How does a small protein hold on to a surface crowded with charge? This site, on a carboxymuconolactone decarboxylase-like domain-containing protein, mixes arginines and acidic side chains with exposed backbone and nonpolar patches. A binder has to make up for the water it strips from those polar groups, and a charge that suits one neighbor may repel the next.

The target sequence: MSRRMPIVNREELSPEQQAAYDEVAGIRGRPPEVGPSSVMIHNPVMAAQVNRLSAFLMTDIDLPEKFKRLAAIFAARSIDCRYVWNAHAAAGRRAGLDDALVDAIRDKKSLPVMEPDVAAAVRYGSELTGQNKVSQETFDAAVAALGYQGTTEFTTVMGYFRLVGLNANAGEIDLPDDRTETELPV

The starting design, a minibinder of 63 residues: MVTIKDVLEAVKNGNIEKGVEYVKEIIKPLSEKRLEKIVKVLEEMLKEGNLSERTFYDDIFVL

Modelled complex:
Amino acid sequence: MSRRMPIVNREELSPEQQAAYDEVAGIRGRPPEVGPSSVMIHNPVMAAQVNRLSAFLMTDIDLPEKFKRLAAIFAARSIDCRYVWNAHAAAGRRAGLDDALVDAIRDKKSLPVMEPDVAAAVRYGSELTGQNKVSQETFDAAVAALGYQGTTEFTTVMGYFRLVGLNANAGEIDLPDDRTETELPV
Amino acid sequence: MVTIKDVLEAVKNGNIEKGVEYVKEIIKPLSEKRLEKIVKVLEEMLKEGNLSERTFYDDIFVL
Repeated sequence: MSRRMPIVNREELSPEQQAAYDEVAGIRGRPPEVGPSSVMIHNPVMAAQVNRLSAFLMTDIDLPEKFKRLAAIFAARSIDCRYVWNAHAAAGRRAGLDDALVDAIRDKKSLPVMEPDVAAAVRYGSELTGQNKVSQETFDAAVAALGYQGTTEFTTVMGYFRLVGLNANAGEIDLPDDRTETELPV
Repeated sequence: MVTIKDVLEAVKNGNIEKGVEYVKEIIKPLSEKRLEKIVKVLEEMLKEGNLSERTFYDDIFVL
């Protein structure tokens, strides 16, 4: 089955586009020929901007890894993105998200008992992605758990992975053959 | 060319320093903070026995 988005040929790019392509490849540790990066690289300068933000969000912000992954799986679930789900659910379990929680989000089932900070973030993510608004009560609980900085970082990571996920969905990007996570039902 | 497979093999053989050298060849730019995160992930993978490219990519590179 052919790819919807063809693999970008670096050699056909202008010198400026080649430099941006190479920056993306360096950030990612490999050429952008798989995954959502293989879609976004059709504009190499734009893709470089996206990858700089990705590296910053995944490395430099204070939000703990567990909450970064929780934000990502809410983003994926909210737009039915199997690609983003697959990677971040797997990594989320390793980062300390309970299997019961991840499975409940995947299957749209009743949520398990959660630690208060996780419960606050889950409620926040559910309202924001489901209703595009957050009640004052839910917002206050998120701030109590994460602070204003952590709440904004959680929101930003969630929005970032909706950006990535829309590209994956639009490009019909295949899941990796060596995946270990259960596919998101859609 | 050095790849993530070379990183994982060096770490599996107990040579973290060589693995770090390989990471520095592959990932550019590489801040000190990002290197620390990558080393932490590699150490956890070794401890848990899941030194695979898939786990490494999911934990480090997923966009």

All the structures and changes in binding described here are computed, and none has been measured. Every mutation is in the binder, and each design is built on and compared with the best so far, the incumbent.

Suppose we skip the design with Tyr57 to Asn and Asp59 to Ser. Would we miss a better binder? No, predicted binding declines. Both positions lie in the binder's fourth helix. Tyr57 rests against the target's Arg30, which the shorter Asn hardly reaches. Ser59 keeps the backbone hydrogen bond to the target's Arg69 but cannot replace Asp's salt bridge to the target's Arg94. Either loss could be responsible, and the starting design remains the incumbent.

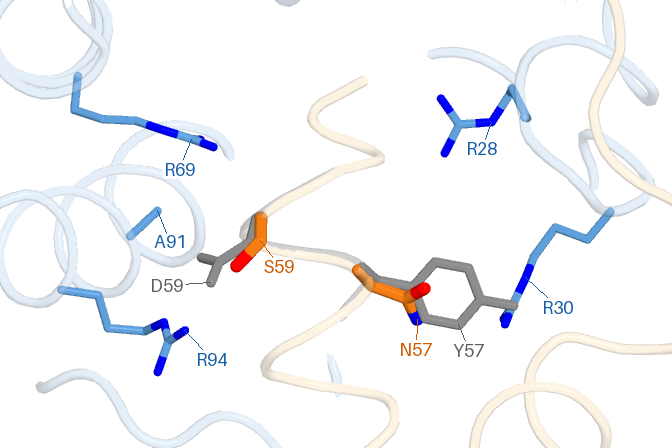
Tyr57 to Asn and Asp59 to Ser near the target's Arg30, Arg69 and Arg94, with old side chains gray, new ones orange and target residues blue. Throughout, dashed lines are the polar contacts of just the one model drawn; some don't hold up in repeat predictions, and the text doesn't count them.

Are Arg54 to Lys and Tyr57 to Ile likely to make the binder stickier? No, the prediction is less sticky. In that same helix, Lys54 escapes Arg's closeness to the like-charged target Arg30 and hydrogen-bonds to the target's Asn86, but the salt bridge to the target's Asp178 disappears. Ile57 still lies against Arg30. The lost bridge may matter, though so may the lost aromatic ring, and neither mutation is kept.

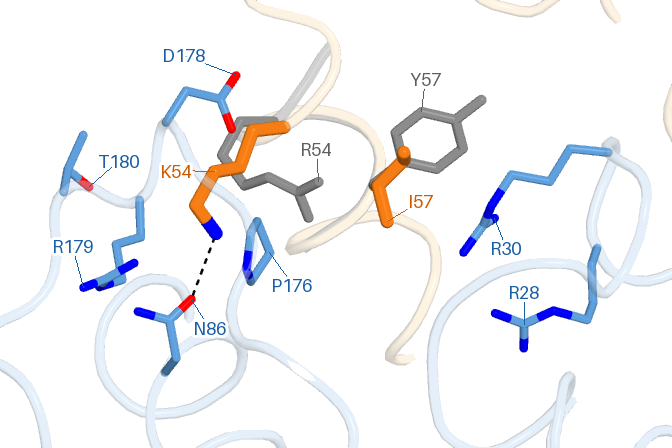
Arg54 to Lys and Tyr57 to Ile near the target's Arg30, Asn86 and Asp178.

Does Leu63 to Thr loosen the binder's hold? Yes, the modelled hold is reduced. Leu63, the binder's last residue, sits against the target's Arg28 and Ser54. The smaller, polar Thr exchanges that packing for a hydrogen bond to Arg28, while the binder's Lys37 ends up near the target's like-charged Arg69. In this setting the new bond seems not to cover the cost, so Leu stays.

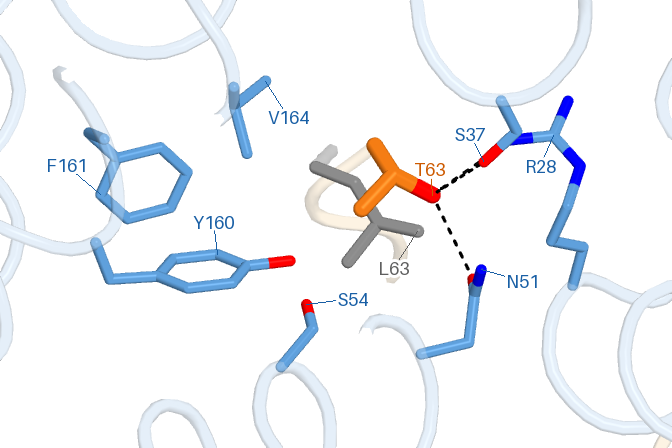
Leu63 to Thr near the target's Arg28 and Ser54.

How does a design with Asp58 to Glu and Val62 to Ile compare with the incumbent? It is predicted to outperform it. In the fourth helix, Glu58 preserves Asp's backbone hydrogen bond to the target's Arg69 and its packing on the target's Ala87. It also forms a salt bridge with the target's Arg94, plausibly thanks to its extra methylene. In the binder's tail, Val62 lies against the target's Ala87 and His88, whereas Ile62 meets the target's Arg28 and Met58. We cannot divide the credit, and both mutations go into the new incumbent.

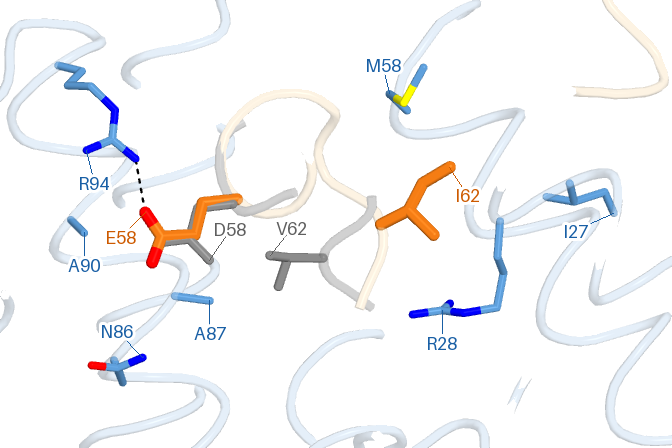
Asp58 to Glu and Val62 to Ile near the target's Arg28, Met58, Ala87 and Arg94.

Is Tyr57 to Arg harmful or helpful? Harmful, by the prediction. In this incumbent, Tyr57 both leans on the target's Arg30 and hydrogen-bonds to the backbone of the target's Gly29. Arg57 gives up both contacts and puts a positive charge beside Arg30. It gains a salt bridge to the target's Asp178, but the binder's Arg54 loses its own, so the bridge merely changes hands. Tyr is retained.

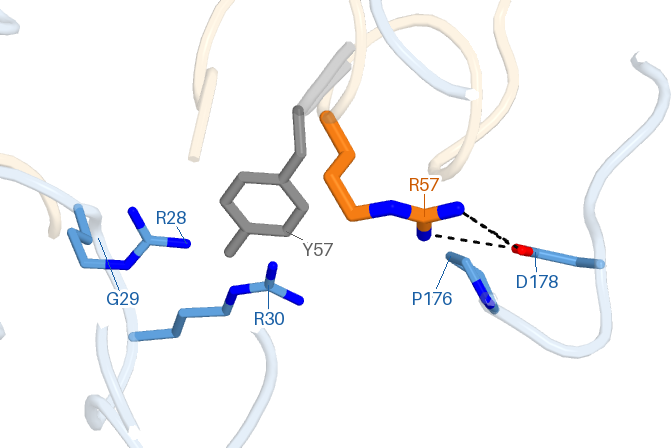
Tyr57 to Arg near the target's Gly29, Arg30 and Asp178.

Would you call Glu58 to Tyr with Phe61 to Thr better, worse or a tie? The computed answer is worse. Tyr58 adds a hydrogen bond to the target's Asn86 and packing on its Ala90, but forfeits the salt bridge to its Arg94. In the tail, Phe61 contacts the target's Met58, Lys68, His88 and Phe161, while Thr61 only grazes the target's Arg28. With both changed at once, we cannot say which matters, and the incumbent stands.

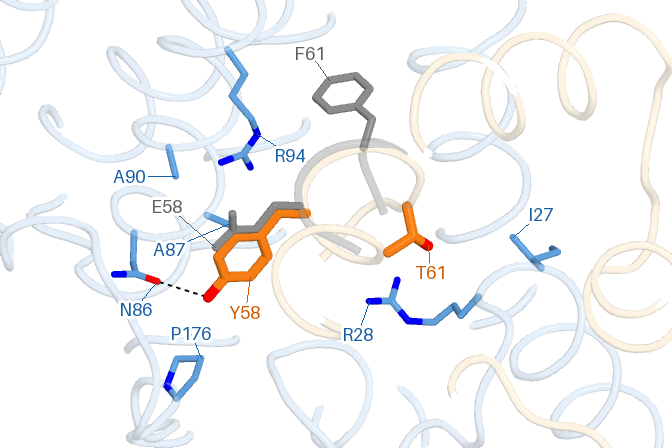
Glu58 to Tyr and Phe61 to Thr near the target's Arg28, Asn86, Ala90 and Arg94.

If we left out Ile27 to Leu, would we be passing up a better binder? No, binding is expected to decline. From a binder loop, either isomer only brushes the target's stretch from Gly26 to Gly29. Farther off, the binder's Arg54 loses its salt bridge to the target's Asp178. The local contacts do not explain the result, and the mutation is set aside.

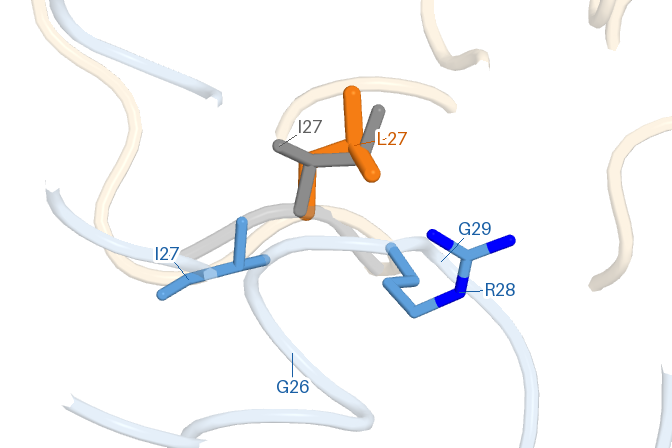
Ile27 to Leu near the target's Gly26, Ile27, Arg28 and Gly29.

Should Lys28 to Phe and Glu58 to Leu make the binder stickier? No, it is predicted to be far less sticky. Binder loop residue 28 hydrogen-bonds to the target's Gly26 and Ile27, backbone to backbone, and Phe keeps those bonds while adding packing on Gly26. Leu58 still touches the target's Ala87 but has no charge to offer the target's Arg94. That missing salt bridge is a likely contributor, though it is not isolated here. Both mutations are discarded.

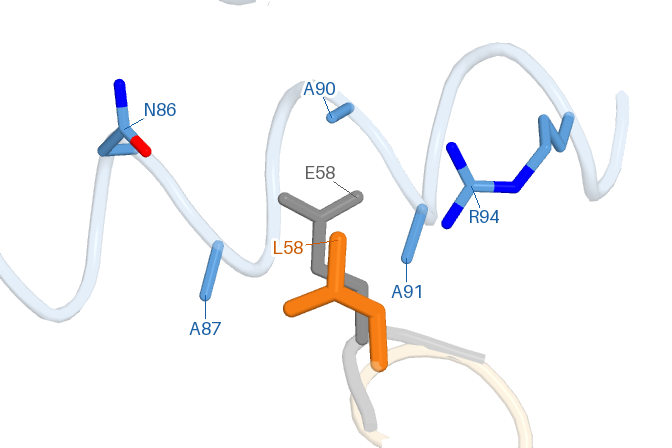
Glu58 to Leu near the target's Ala87 and Arg94.

Do Arg54 to Tyr and Thr55 to Gln weaken the grip on the target? Yes, the predicted grip is weaker. Arg54 holds the target's Asp178 by a salt bridge and a hydrogen bond to its backbone. Tyr54 loses both, although it packs along that target loop and hydrogen-bonds to the target's Asn86. Next door, Gln55 lies against the target's Arg94 just as Thr does. As with Lys54, reaching Asn86 appears a poor substitute for pairing with Asp178, though both designs carry a second mutation. The incumbent is unchanged.

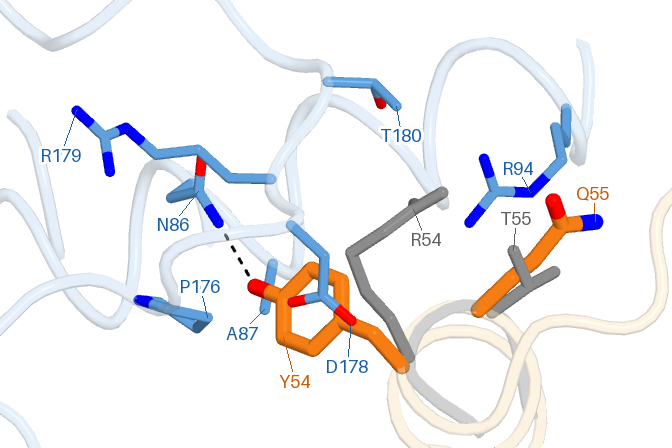
Arg54 to Tyr and Thr55 to Gln near the target's Asn86, Arg94 and Asp178.

How do Glu58 to Phe and Ile60 to Glu measure up against the incumbent? They are predicted to fall far below it. Phe cannot form Glu58's salt bridge with the target's Arg94, and Glu60 puts a charge where Ile only skims the target's Arg69. Neither new residue can be placed with confidence, so any structural explanation is a guess. We keep neither.

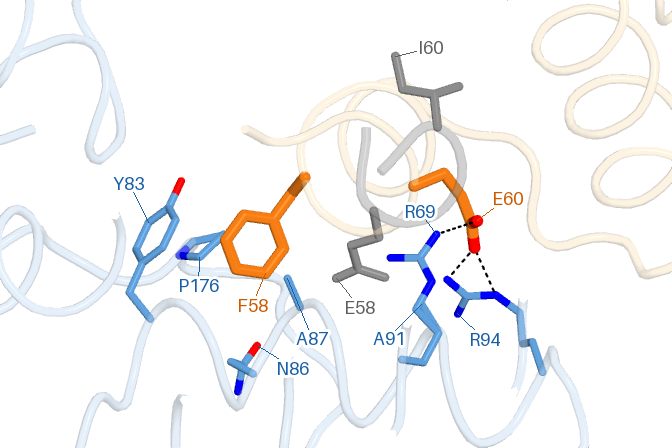
Glu58 to Phe and Ile60 to Glu near the target's Arg69, Ala87 and Arg94.

Do Arg34 to Asn and Leu63 to Met help or harm? They do great harm to predicted binding. From the binder's third helix, Arg34 hydrogen-bonds to the backbone of the target's Ile27, while the shorter Asn only packs on the target's Thr59. In this incumbent, Leu63 makes a backbone hydrogen bond to the target's Arg28 and nestles against its Pro36, Phe161 and Val164. The flexible Met makes only glancing contacts. Two anchors seem to loosen together, and the pair is rejected.

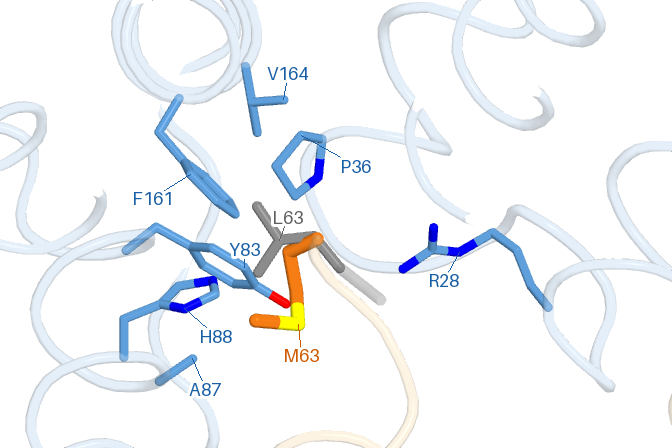
Leu63 to Met near the target's Arg28, Pro36, Phe161 and Val164.

Better, worse or a tie: where do Ile27 to Phe and Leu63 to Thr land? Better, in the prediction. Where the binder's Ile27 makes only light contact, the broad Phe ring settles against the target's Ile27, Arg28 and Gly29. Thr63 keeps the backbone hydrogen bond to Arg28 but gives up Leu's nonpolar packing. Since Thr63 alone fared worse earlier, it is tempting to credit Phe27, but the tail has changed since then and Phe27 is not tested alone. Both mutations enter the new incumbent.

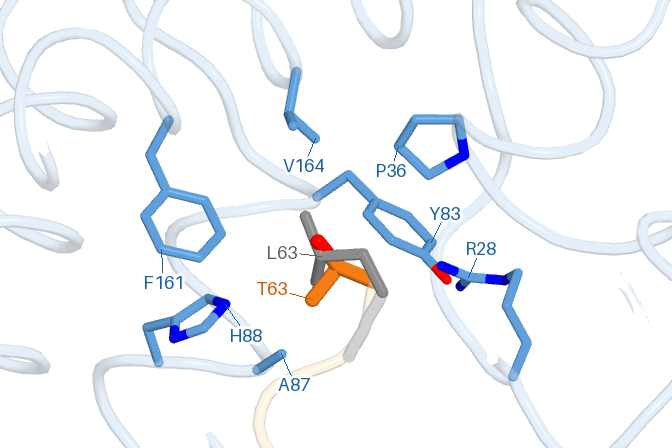
Leu63 to Thr near the target's Arg28, Pro36, Phe161 and Val164.

Would dropping the design with Pro29 to Lys and Glu58 to Lys cost us a better binder? No, computed binding declines sharply. In the binder's loop, Pro29 scarcely meets the target's Glu23, and Lys29 forms a salt bridge with it. Lys58, however, reverses the charge that paired with the target's Arg94, and the binder's Thr55 loses its packing on that arginine too. The new bridge seems unable to offset those losses, and perhaps the loss of proline's rigidity. The incumbent stays.

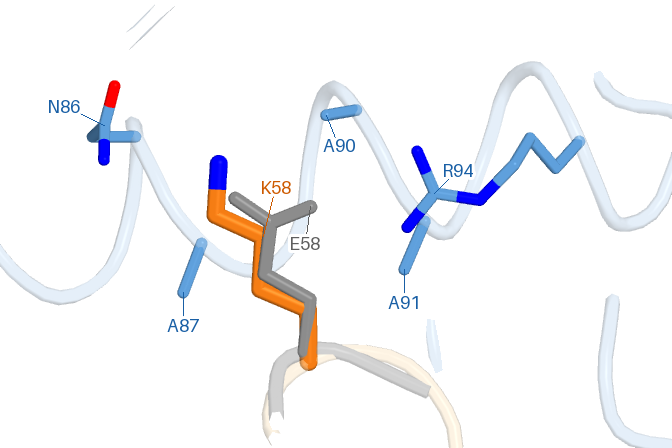
Glu58 to Lys near the target's Ala87 and Arg94.

Will Pro29 to Gly and Thr63 to Leu make a stickier binder? No, it is expected to be less sticky. Gly29 has no lasting contact with the target and may leave its loop floppier. The restored Leu63 loses Thr's backbone hydrogen bond to the target's Arg28 and only brushes target residues such as Pro36 and Phe161. Restoring a side chain, then, need not restore its old packing. Pro29 and Thr63 remain.

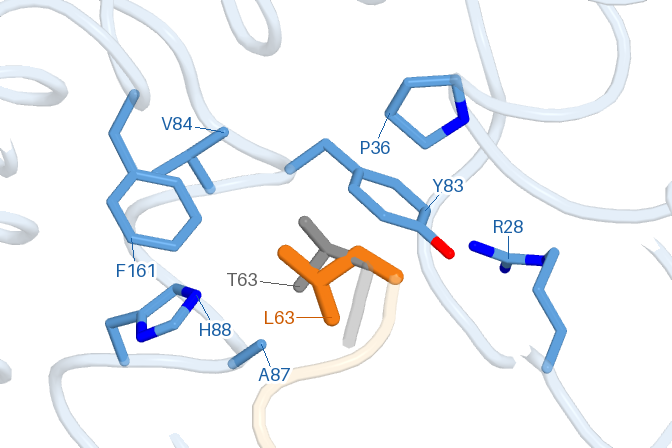
Thr63 to Leu near the target's Arg28, Pro36 and Phe161.

Does Phe61 to Gly reduce how well the binder holds on? No, the predicted hold becomes firmer. Phe61 presses against the target's Met58, His88 and Phe161, while Gly, having no side chain, makes only faint contacts. Yet the binder's Thr63 gains a backbone hydrogen bond to the target's Tyr83 and packing on its Ala87, and the binder's Lys33 bonds to the backbone of the target's Asp60. Removing the ring, or freeing the backbone, probably lets the tail seat itself better. This single mutation is carried forward.

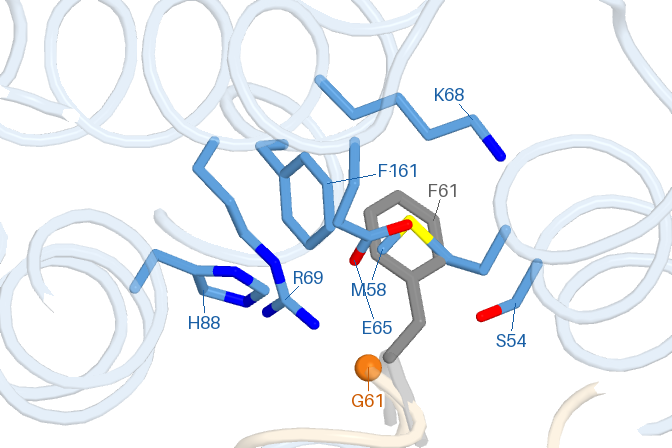
Phe61 to Gly near the target's Met58, His88 and Phe161.

That design is the best overall, carrying Phe27, Glu58, Gly61, Ile62 and Thr63. It is predicted to bind far better than the start, with a confidently modelled interface.

Its sequence: MVTIKDVLEAVKNGNIEKGVEYVKEIFKPLSEKRLEKIVKVLEEMLKEGNLSERTFYEDIGIT

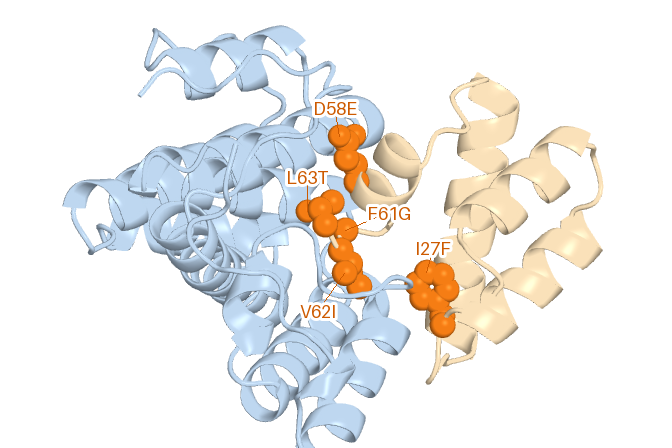
The whole final complex, with the target pale blue, the binder pale orange and the side chains that differ from the start as orange spheres.

So what does this target want from a binder? The predictions favor acidic side chains at binder positions 58 and 59, facing the target's Arg94, while the backbone there bonds to its Arg69. Every design that replaces Glu58 with an aromatic, aliphatic or basic residue fares worse, though always alongside another mutation. They also favor Arg54 paired with the target's Asp178, and Tyr57 against the target's Gly29 and Arg30, where a positive charge is best avoided.

The target's stretch from Gly26 to Gly29 is met by the binder's Phe27 ring, Lys28 backbone and long Arg34 side chain, and nearby Pro29 seems worth keeping. The binder's Lys37 pairs with the target's Glu65. In the tail, the predictions favor a tiny, flexible Gly61 and a nonpolar Ile62 against the target's Arg28, followed by Thr63, whose backbone bonds to the target's Arg28, Arg30 and Tyr83. That preference for Thr appears to depend on the rest of the design, so judge each tail residue by how the whole tail sits, and do not assume that more bulk is better.